Researcher: Which surface of the target does the binder cover?

Modeller: A patch of helices, short strands and connecting loops on an ArsR family transcriptional regulator from Balneolales. All the structures and binding outcomes here come from computation, and none is measured.

Researcher: The target sequence, possibly one domain of the protein, is: MAITKAKLFDTSRKRSAELMKALGHPARIAIIELLAERNTCICGDITEELPLAQSTVSQHLKALKNAGIIKGEVDGVRTCYCLNSDGIVELNDLLTPLVKNLKTATQEQCC

The starting binder, a nanobody of 119 residues, is: QVKLQESGGGLVQPGGSLRLSCASSVPLRSILEIGWYRQAPGKQRELVAGIIIGGETTYADSVKGRFTISRDDAKNTVFLQMNSLTTEDTAVYYCNALRLDGGFIGGYWGQGTQVTVSS

Modelled complex:
């Protein structure tokens, strides 16, 4: 079944909104900046995860994972969260053109 | 190696206030989250308040409006201001830090500080 042009644009808007919602928190921005700056993952031990499981950081990691911005990988008894290249490519593909178009469409006067 | 030193516990009357401190041997910017936990006799350790990278704070329902967590990056210290204390707040209070070190989260606990609320 072919997807209409209207449905494709609707899907793209919904996905862009989902990504923006996931990134729309200062803690989540700080987390992904840390991952990018250190070029690393965030890994945790299951047996030491009790504070992490109750922690706000783990909630933010889950939100980022559910949106596909980071991915979870198991390393023995540890879960590692890393920037997800597919998710970052998707973020770039959806949001870079949007921002570019908004920049070119700005008005010096509203009237 | 992260070392955490709690202080500020003690005996206080109901309705009173205490301010707990958690001094860190490392810069707070290297820590993903610092949480205050407490453990009353015969009870499991529970999260009381947390402050994460980026500045967001969280509170257990039992302490909302009475407790305030804050951080002072210059002093490498996290504080828990406890107001309107009741006997139900009697516990050993522990600071926990979740630090990213070489790609791994390490969890570090302080020794605990006793808070006793009684008349």
């Amino acid at each position: 079944m072919a997807i209409t042009k209207a449905k494709l644009f609707d899907t793209s808007r919904k996905r862009s909104a989902e990504l923006m919602k996931a990134l729309g928190h200062p803690a989540r921005i700080a987390i992904i900046e840390l991952l990018a700056e250190r070029n690393t993952c965030i890994c945790g031990d299951i047996t030491e995860e009790l504070p992490l499981a109750q922690s706000t950081v783990s909630q933010h990691l889950k939100a980022l994972k559910n949106a596909g911005i980071i991915k979870g990988e198991v390393d023995g008894v540890r879960t590692c969260y890393c920037l997800n290249s597919d998710g970052i490519v998707e973020l770039n593909d959806l949001l870079t053109p949007l921002v570019k178009n908004l920049k070119t469409a700005t008005q010096e006067q509203c009237c | 190696q992260v070392k955490l030193q709690e202080s500020g516990g003690g005996l206080v009357q109901p309705g009173g206030s205490l301010r707990l401190s958690c001094a860190s041997s490392v810069p707070l910017r290297s820590i993903l989250e610092i949480g205050w936990y407490r453990q009353a006799p015969g009870k499991q350790r529970e999260l009381v308040a947390g402050i994460i990278i980026g500045g967001e704070t969280t509170y257990a329902d039992s302490v909302k409006g009475r407790f305030t967590i804050s951080r002072d990056d210059a002093k490498n210290t996290v504080f828990l201001q406890m107001n309107s204390l009741t006997t139900e707040d009697t516990a050993v209070y522990y600071c926990n830090a979740l630090r990213l070190d070489g790609g791994f989260i390490g969890g570090y606990w302080g020794q605990g500080t006793q808070v006793t609320v009684s008349s």

Numbering runs sequentially along each chain, with no antibody scheme. Each design mutates the template, meaning the best design so far. Is binding diminished by I to E at position 105, in the binder's CDR3 loop?

Modeller: The starting binder cannot be placed reliably on the target, so I105 has no known partners. Yes, predicted binding is diminished. The variant's placement is uncertain too, leaving no contacts to explain why, and the template stays.

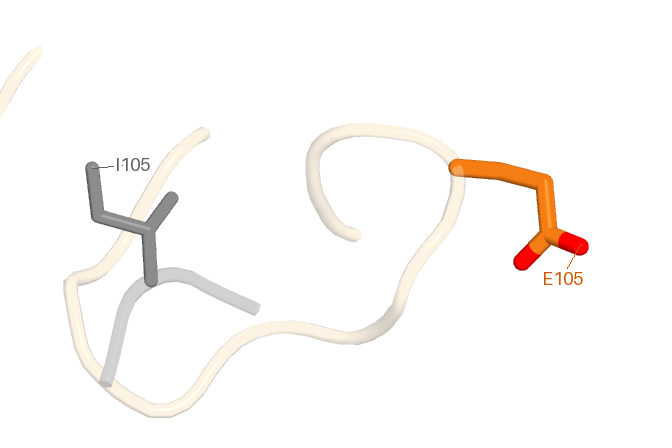
I to E at position 105, with the old binder laid onto the new pose, the old side chain gray and the new one orange; target residues, blue in close-ups, are too distant to appear here. Throughout, dashed lines are the polar contacts of just the one model drawn; only those that persist from model to model count as bonds in the text.

Researcher: I53, in CDR2, also has no known partners. What happens to affinity with I to L at position 53?

Modeller: Predicted affinity falls. Leucine differs only in its branching, but without a trustworthy pose for either binder the cause is unclear. I53 stays.

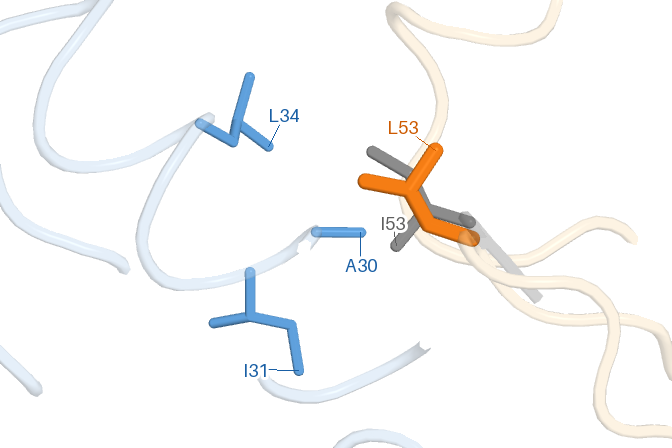
I to L at position 53, with target A30, I31 and L34.

Researcher: Would T to M at position 58, in CDR2, together with I to V at position 105 make the binder better? Neither old residue has reliable contacts.

Modeller: Probably, yes, and this becomes the template. A credible pose emerges, in which V105 rests against target C43 and their backbones share a hydrogen bond. M58 grazes target L52 and T56. The smaller valine may help CDR3 lie along the target's strand, though neither mutation can be credited alone.

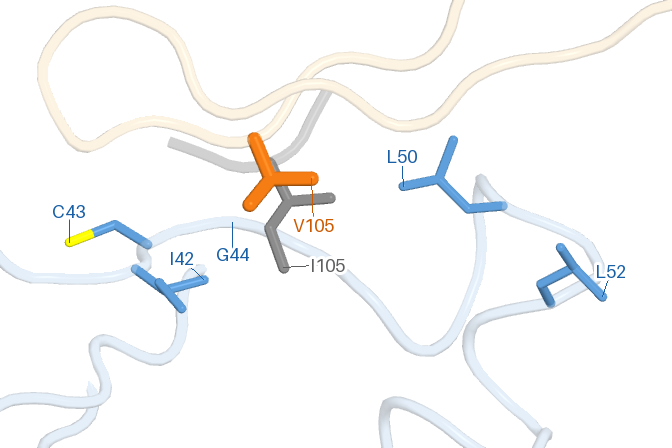
I to V at position 105, with target I42, C43, L50 and L52.

Researcher: In this template, I53 sits against target A30 and L34. Does I to Y at position 53 improve binding?

Modeller: No, it makes predicted binding far worse, and I53 is retained. The variant has no dependable pose. A tyrosine ring is probably too bulky for the space against that target helix.

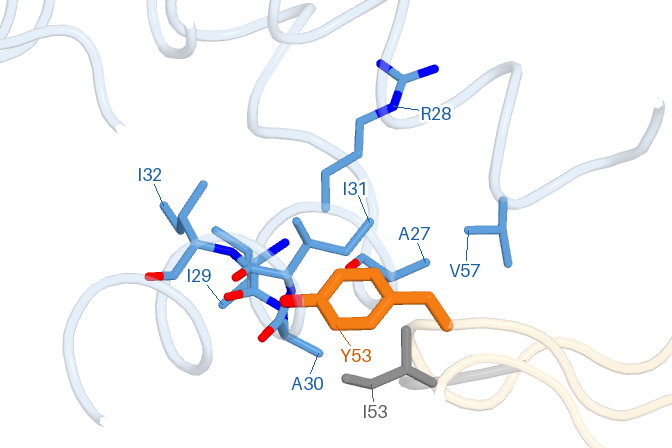
I to Y at position 53, laid onto the earlier design's pose, with target A27, A30, I31 and V57.

Researcher: F104, in CDR3, lies against target C43 and R78. Is F to M at position 104 likely to hurt the interaction?

Modeller: No, it is predicted to help, and M104 is carried forward. Methionine touches the same residues, while binder E56 loses a hydrogen bond to target H60. A flexible chain may fit between cysteine and arginine better than a rigid ring, but the contacts alone don't explain the gain.

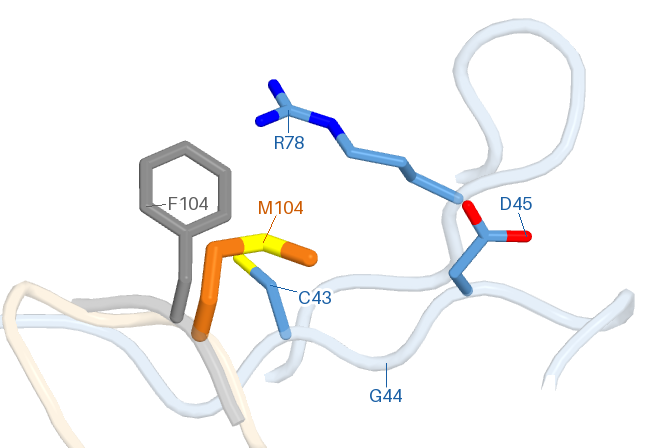
F to M at position 104, with target C43, D45 and R78.

Researcher: With M104 in place, I53 contacts target A30, I31 and L34. Is binding diminished by I to Y at position 53 in this background?

Modeller: Yes, greatly diminished in the prediction, so the template stands. Again the binder cannot be placed with confidence, which suggests that the trouble with tyrosine is local to position 53.

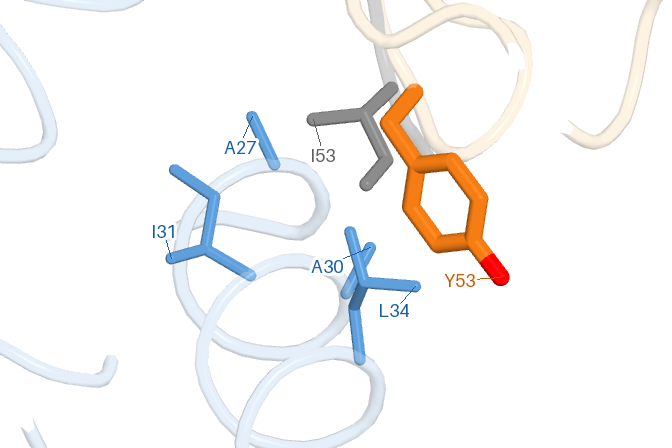
I to Y at position 53, laid onto the earlier design's pose, with target A27, A30, I31 and L34.

Researcher: The backbone of G103, in CDR3, hydrogen bonds to the backbone of target C43. What happens to affinity with G to A at position 103?

Modeller: Computed affinity falls, and glycine stays. The hydrogen bond survives, binder R29 gains a salt bridge to target E37, and binder L47 and M58 settle against target L52, while V105 loses its hold on that leucine. The added methyl may shift a loop that relies on glycine's flexibility. New contacts evidently need not mean a better design.

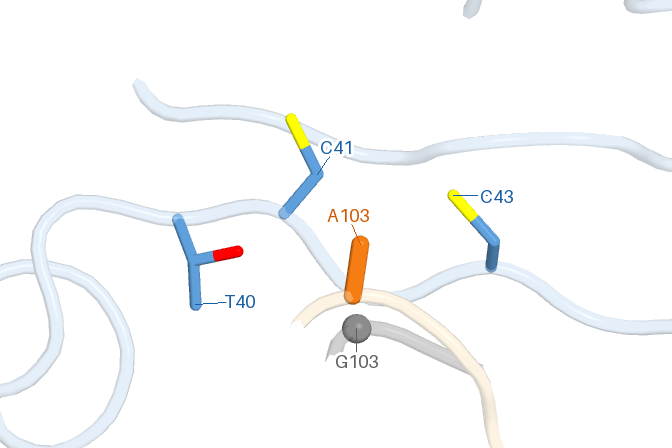
G to A at position 103, with target T40, C41 and C43.

Researcher: Binder M58 now leans on target T56. Would M to Y at position 58 make the binder better?

Modeller: Probably, yes; Y58 joins the template. It also leans on T56, and its flat ring may offer a firmer surface. Elsewhere, the binder's framework residue W109 comes against target E49 and I53 leaves target I31, so part of the effect could be indirect.

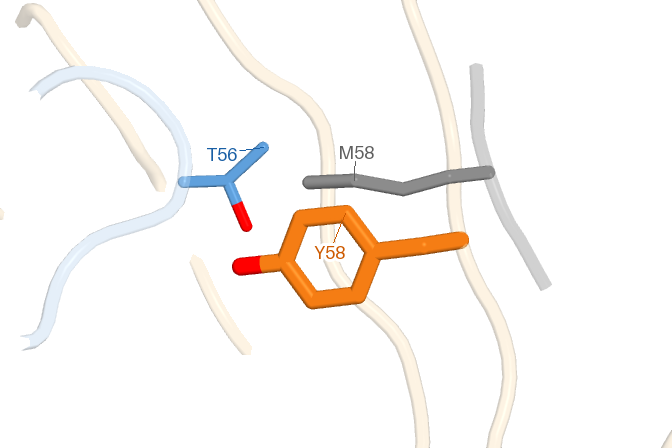
M to Y at position 58, with target T56.

Researcher: In CDR3, L100 nestles against target L34 and I42, and G103 makes its backbone bond to target C43. Does L to F at position 100 with G to P at position 103 improve binding?

Modeller: No, modelled binding is far worse, and neither is kept. No reliable pose remains. Proline restricts the backbone and lacks an amide hydrogen, which could disrupt pairing with the strand, and phenylalanine could crowd its neighbours. Either might be responsible.

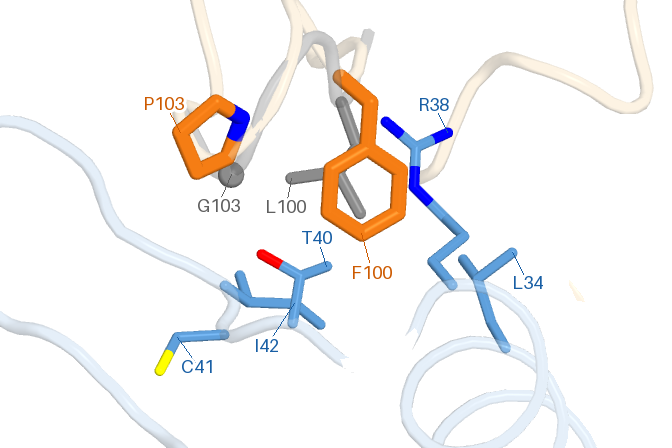
L to F at position 100 and G to P at position 103, with target L34, R38, C41 and I42.

Researcher: I53 touches target A30 and L34, and M104 touches target C43 and R78. Is I to L at position 53 with M to F at position 104 likely to hurt?

Modeller: Yes, it is expected to hurt, and the template is unchanged. Both positions keep their partners, L53 adds target I31, and binder L98 reaches target P51. However, binder L32 loses its packing with target I42, as V105 does with target C43. L53 and F104 were each the less favored option in earlier backgrounds, so both may contribute.

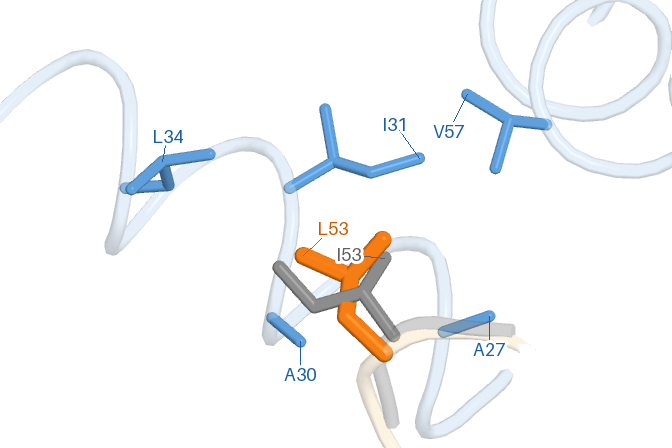
I to L at position 53, with target A30, I31 and L34.

Researcher: In CDR3, N96 rests on target L50, while G106 has no consistent partner. Is binding diminished by N to S at position 96 with G to I at position 106?

Modeller: No; predicted binding is enhanced, and both enter the template. S96 only brushes target L50, and I106 just reaches target E48. Such light contacts don't explain the gain. The pair might shape the loop more favorably, but their effects cannot be separated.

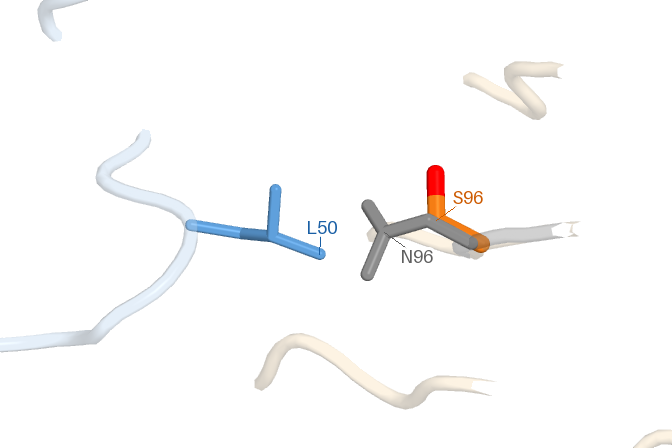
N to S at position 96, with target L50.

Researcher: In this template, E56 in CDR2 lies against target H25 and again hydrogen bonds to target H60. What happens to affinity with E to N at position 56?

Modeller: Predicted affinity falls, so E56 stays. Asparagine keeps the H25 contact but lacks the bond to H60. Binder L32 also leaves target I42, and W109 loses a hydrogen bond to target E49. Glutamate's length and charge probably suit the histidines better.

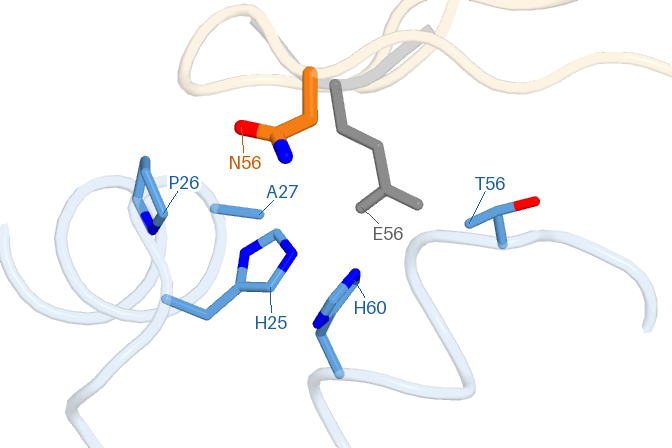
E to N at position 56, with target H25, T56 and H60.

Researcher: G54, in CDR2, skims target P26, A27 and A30, and L98, in CDR3, presses on target L50. Would G to T at position 54 with L to V at position 98 make the binder better?

Modeller: Probably not; it looks far worse, and both are dropped. The pose becomes uncertain. Threonine may not fit where glycine passes the helix, and valine may fall short of L50, but neither effect is isolated.

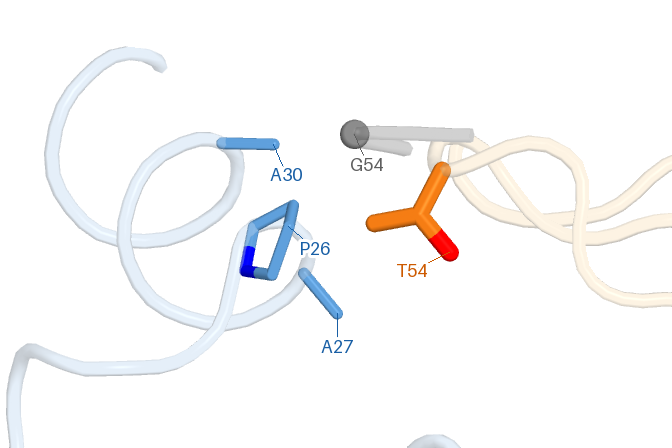
G to T at position 54, with target P26, A27 and A30.

Researcher: S30, in CDR1, makes glancing contact with target R38. Does S to R at position 30 improve binding?

Modeller: No, it makes computed binding worse, and serine remains. The new arginine sits close to target R38, where the positive charges probably repel each other.

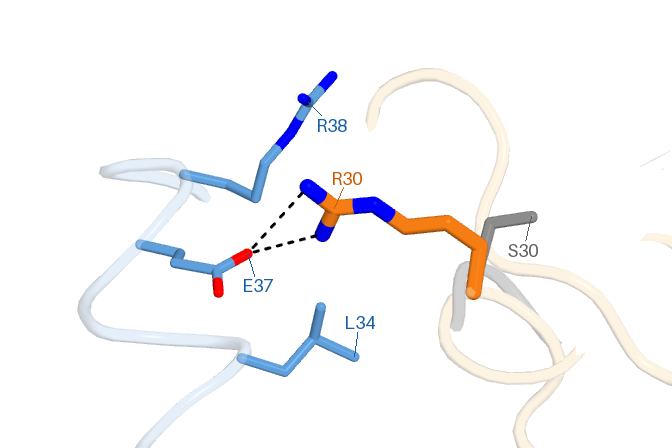
S to R at position 30, with target L34, E37 and R38.

Researcher: I52, in CDR2, fits against target A27, T56 and V57, and G54 skims target P26, A27 and A30. Is I to V at position 52 with G to N at position 54 likely to hurt?

Modeller: Yes, it is predicted to hurt badly, and the template stays. The binder has no convincing placement. Valine may leave a gap, or asparagine may crowd the helix. Both designs that replace G54 fare very poorly, though each carries another mutation.

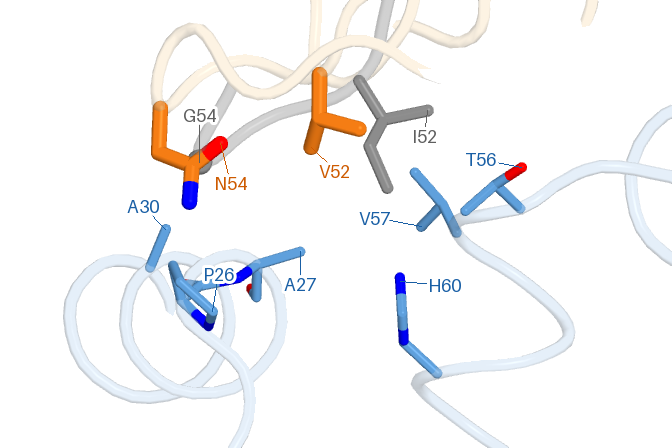
I to V at position 52 and G to N at position 54, with target P26, A27, A30, T56 and V57.

Researcher: R29, in CDR1, lightly contacts target L34 and R38. Is binding diminished by R to Q at position 29?

Modeller: No, it is essentially undiminished in the prediction, but with no gain the template keeps R29. Glutamine makes no lasting contact, suggesting that the arginine's light touch contributes little.

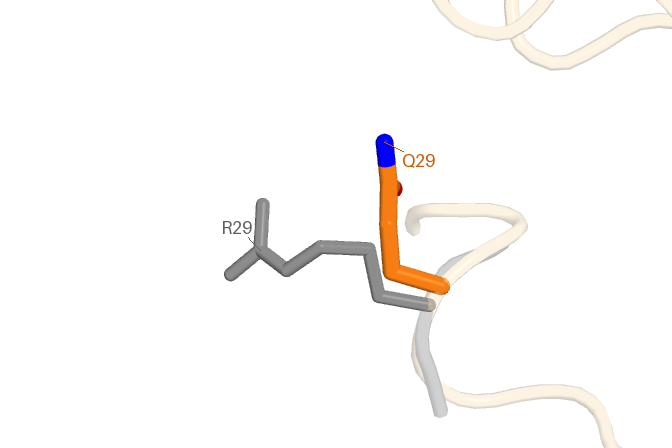
R to Q at position 29, with no target residue near enough to draw.

Researcher: What happens to affinity with R to E at position 29 and I to Y at position 52? R29 brushes target L34 and R38, and I52 sits against target A27, T56 and V57.

Modeller: Modelled affinity falls sharply, and neither is adopted. E29 has no stable partner. Y52 keeps isoleucine's partners, adds target H25 and H60, and hydrogen bonds to H60. Meanwhile binder E56 loses its bond to H60, W109 loses its bond to target E49, and binder E33 comes away from target S55. The ring may gain its contacts by displacing others, though the charge reversal could also matter.

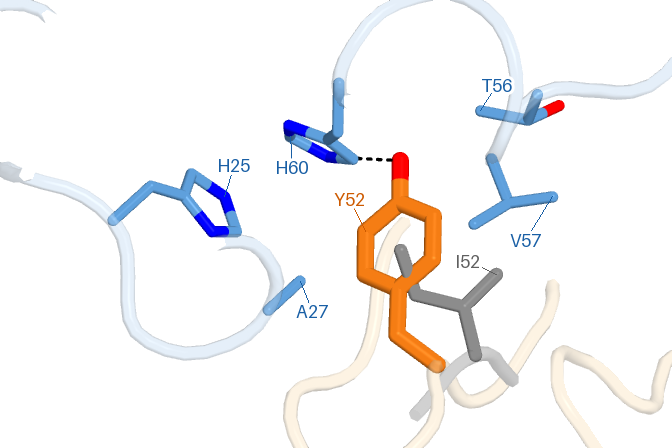
I to Y at position 52, with target H25, A27, T56, V57 and H60.

Researcher: Would I to W at position 52 alone, at that same site against target A27, T56 and V57, make the binder better?

Modeller: Probably not; it looks far worse, and I52 stays. There is no reliable pose. Tryptophan is probably too large for the site, which fits the result for the design containing Y52.

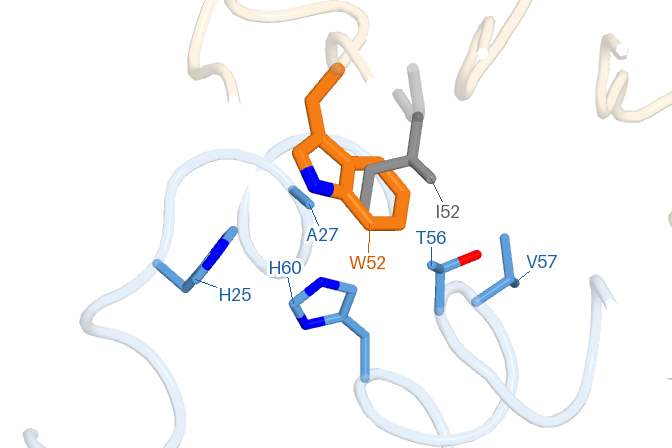
I to W at position 52, with target H25, A27, T56, V57 and H60.

Researcher: Which design is best overall?

Modeller: The template carrying T to Y at position 58, N to S at 96, F to M at 104, I to V at 105 and G to I at 106. It is predicted to bind far better than the start, with moderate confidence in its interface. Its sequence is: QVKLQESGGGLVQPGGSLRLSCASSVPLRSILEIGWYRQAPGKQRELVAGIIIGGETYYADSVKGRFTISRDDAKNTVFLQMNSLTTEDTAVYYCSALRLDGGMVIGYWGQGTQVTVSS

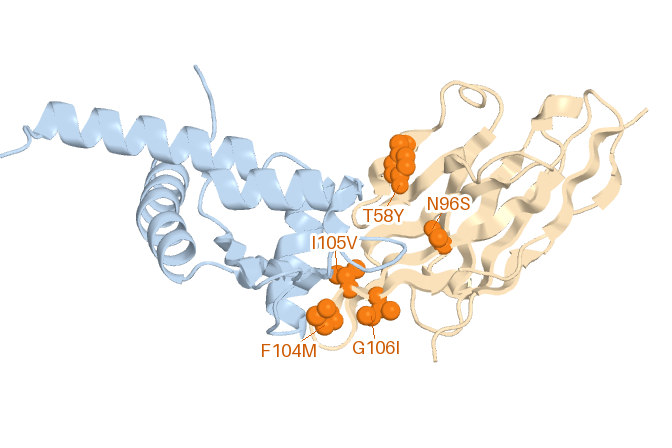
The whole final complex, with the target pale blue, the binder pale orange and side chains that differ from the start as orange spheres.

Researcher: What does this target want from a binder?

Modeller: The predictions favor a CDR3 that pairs backbone to backbone with target C43, through glycine at 103 and a compact valine at 105, with a flexible methionine at 104 against target C43 and R78. Aliphatic side chains cover the hydrophobic surface nearby: binder L98 on target L50, L100 on target L34 and I42, and L32 on target I42 and V57. Binder S96 and I106 are favored as a pair.

In CDR2, they favor isoleucines at 52 and 53 against the target's helices, probably glycine at 54, glutamate at 56 to reach target H60, and tyrosine at 58 on target T56. Binder E33 hydrogen bonds to the backbone of target T56 and V57, and W109 to target E49, although no mutation probes either.

They disfavor large aromatics at binder positions 52 and 53, replacing the glycine at 103, a shorter neutral side chain at 56, and a positive charge at 30 beside target R38.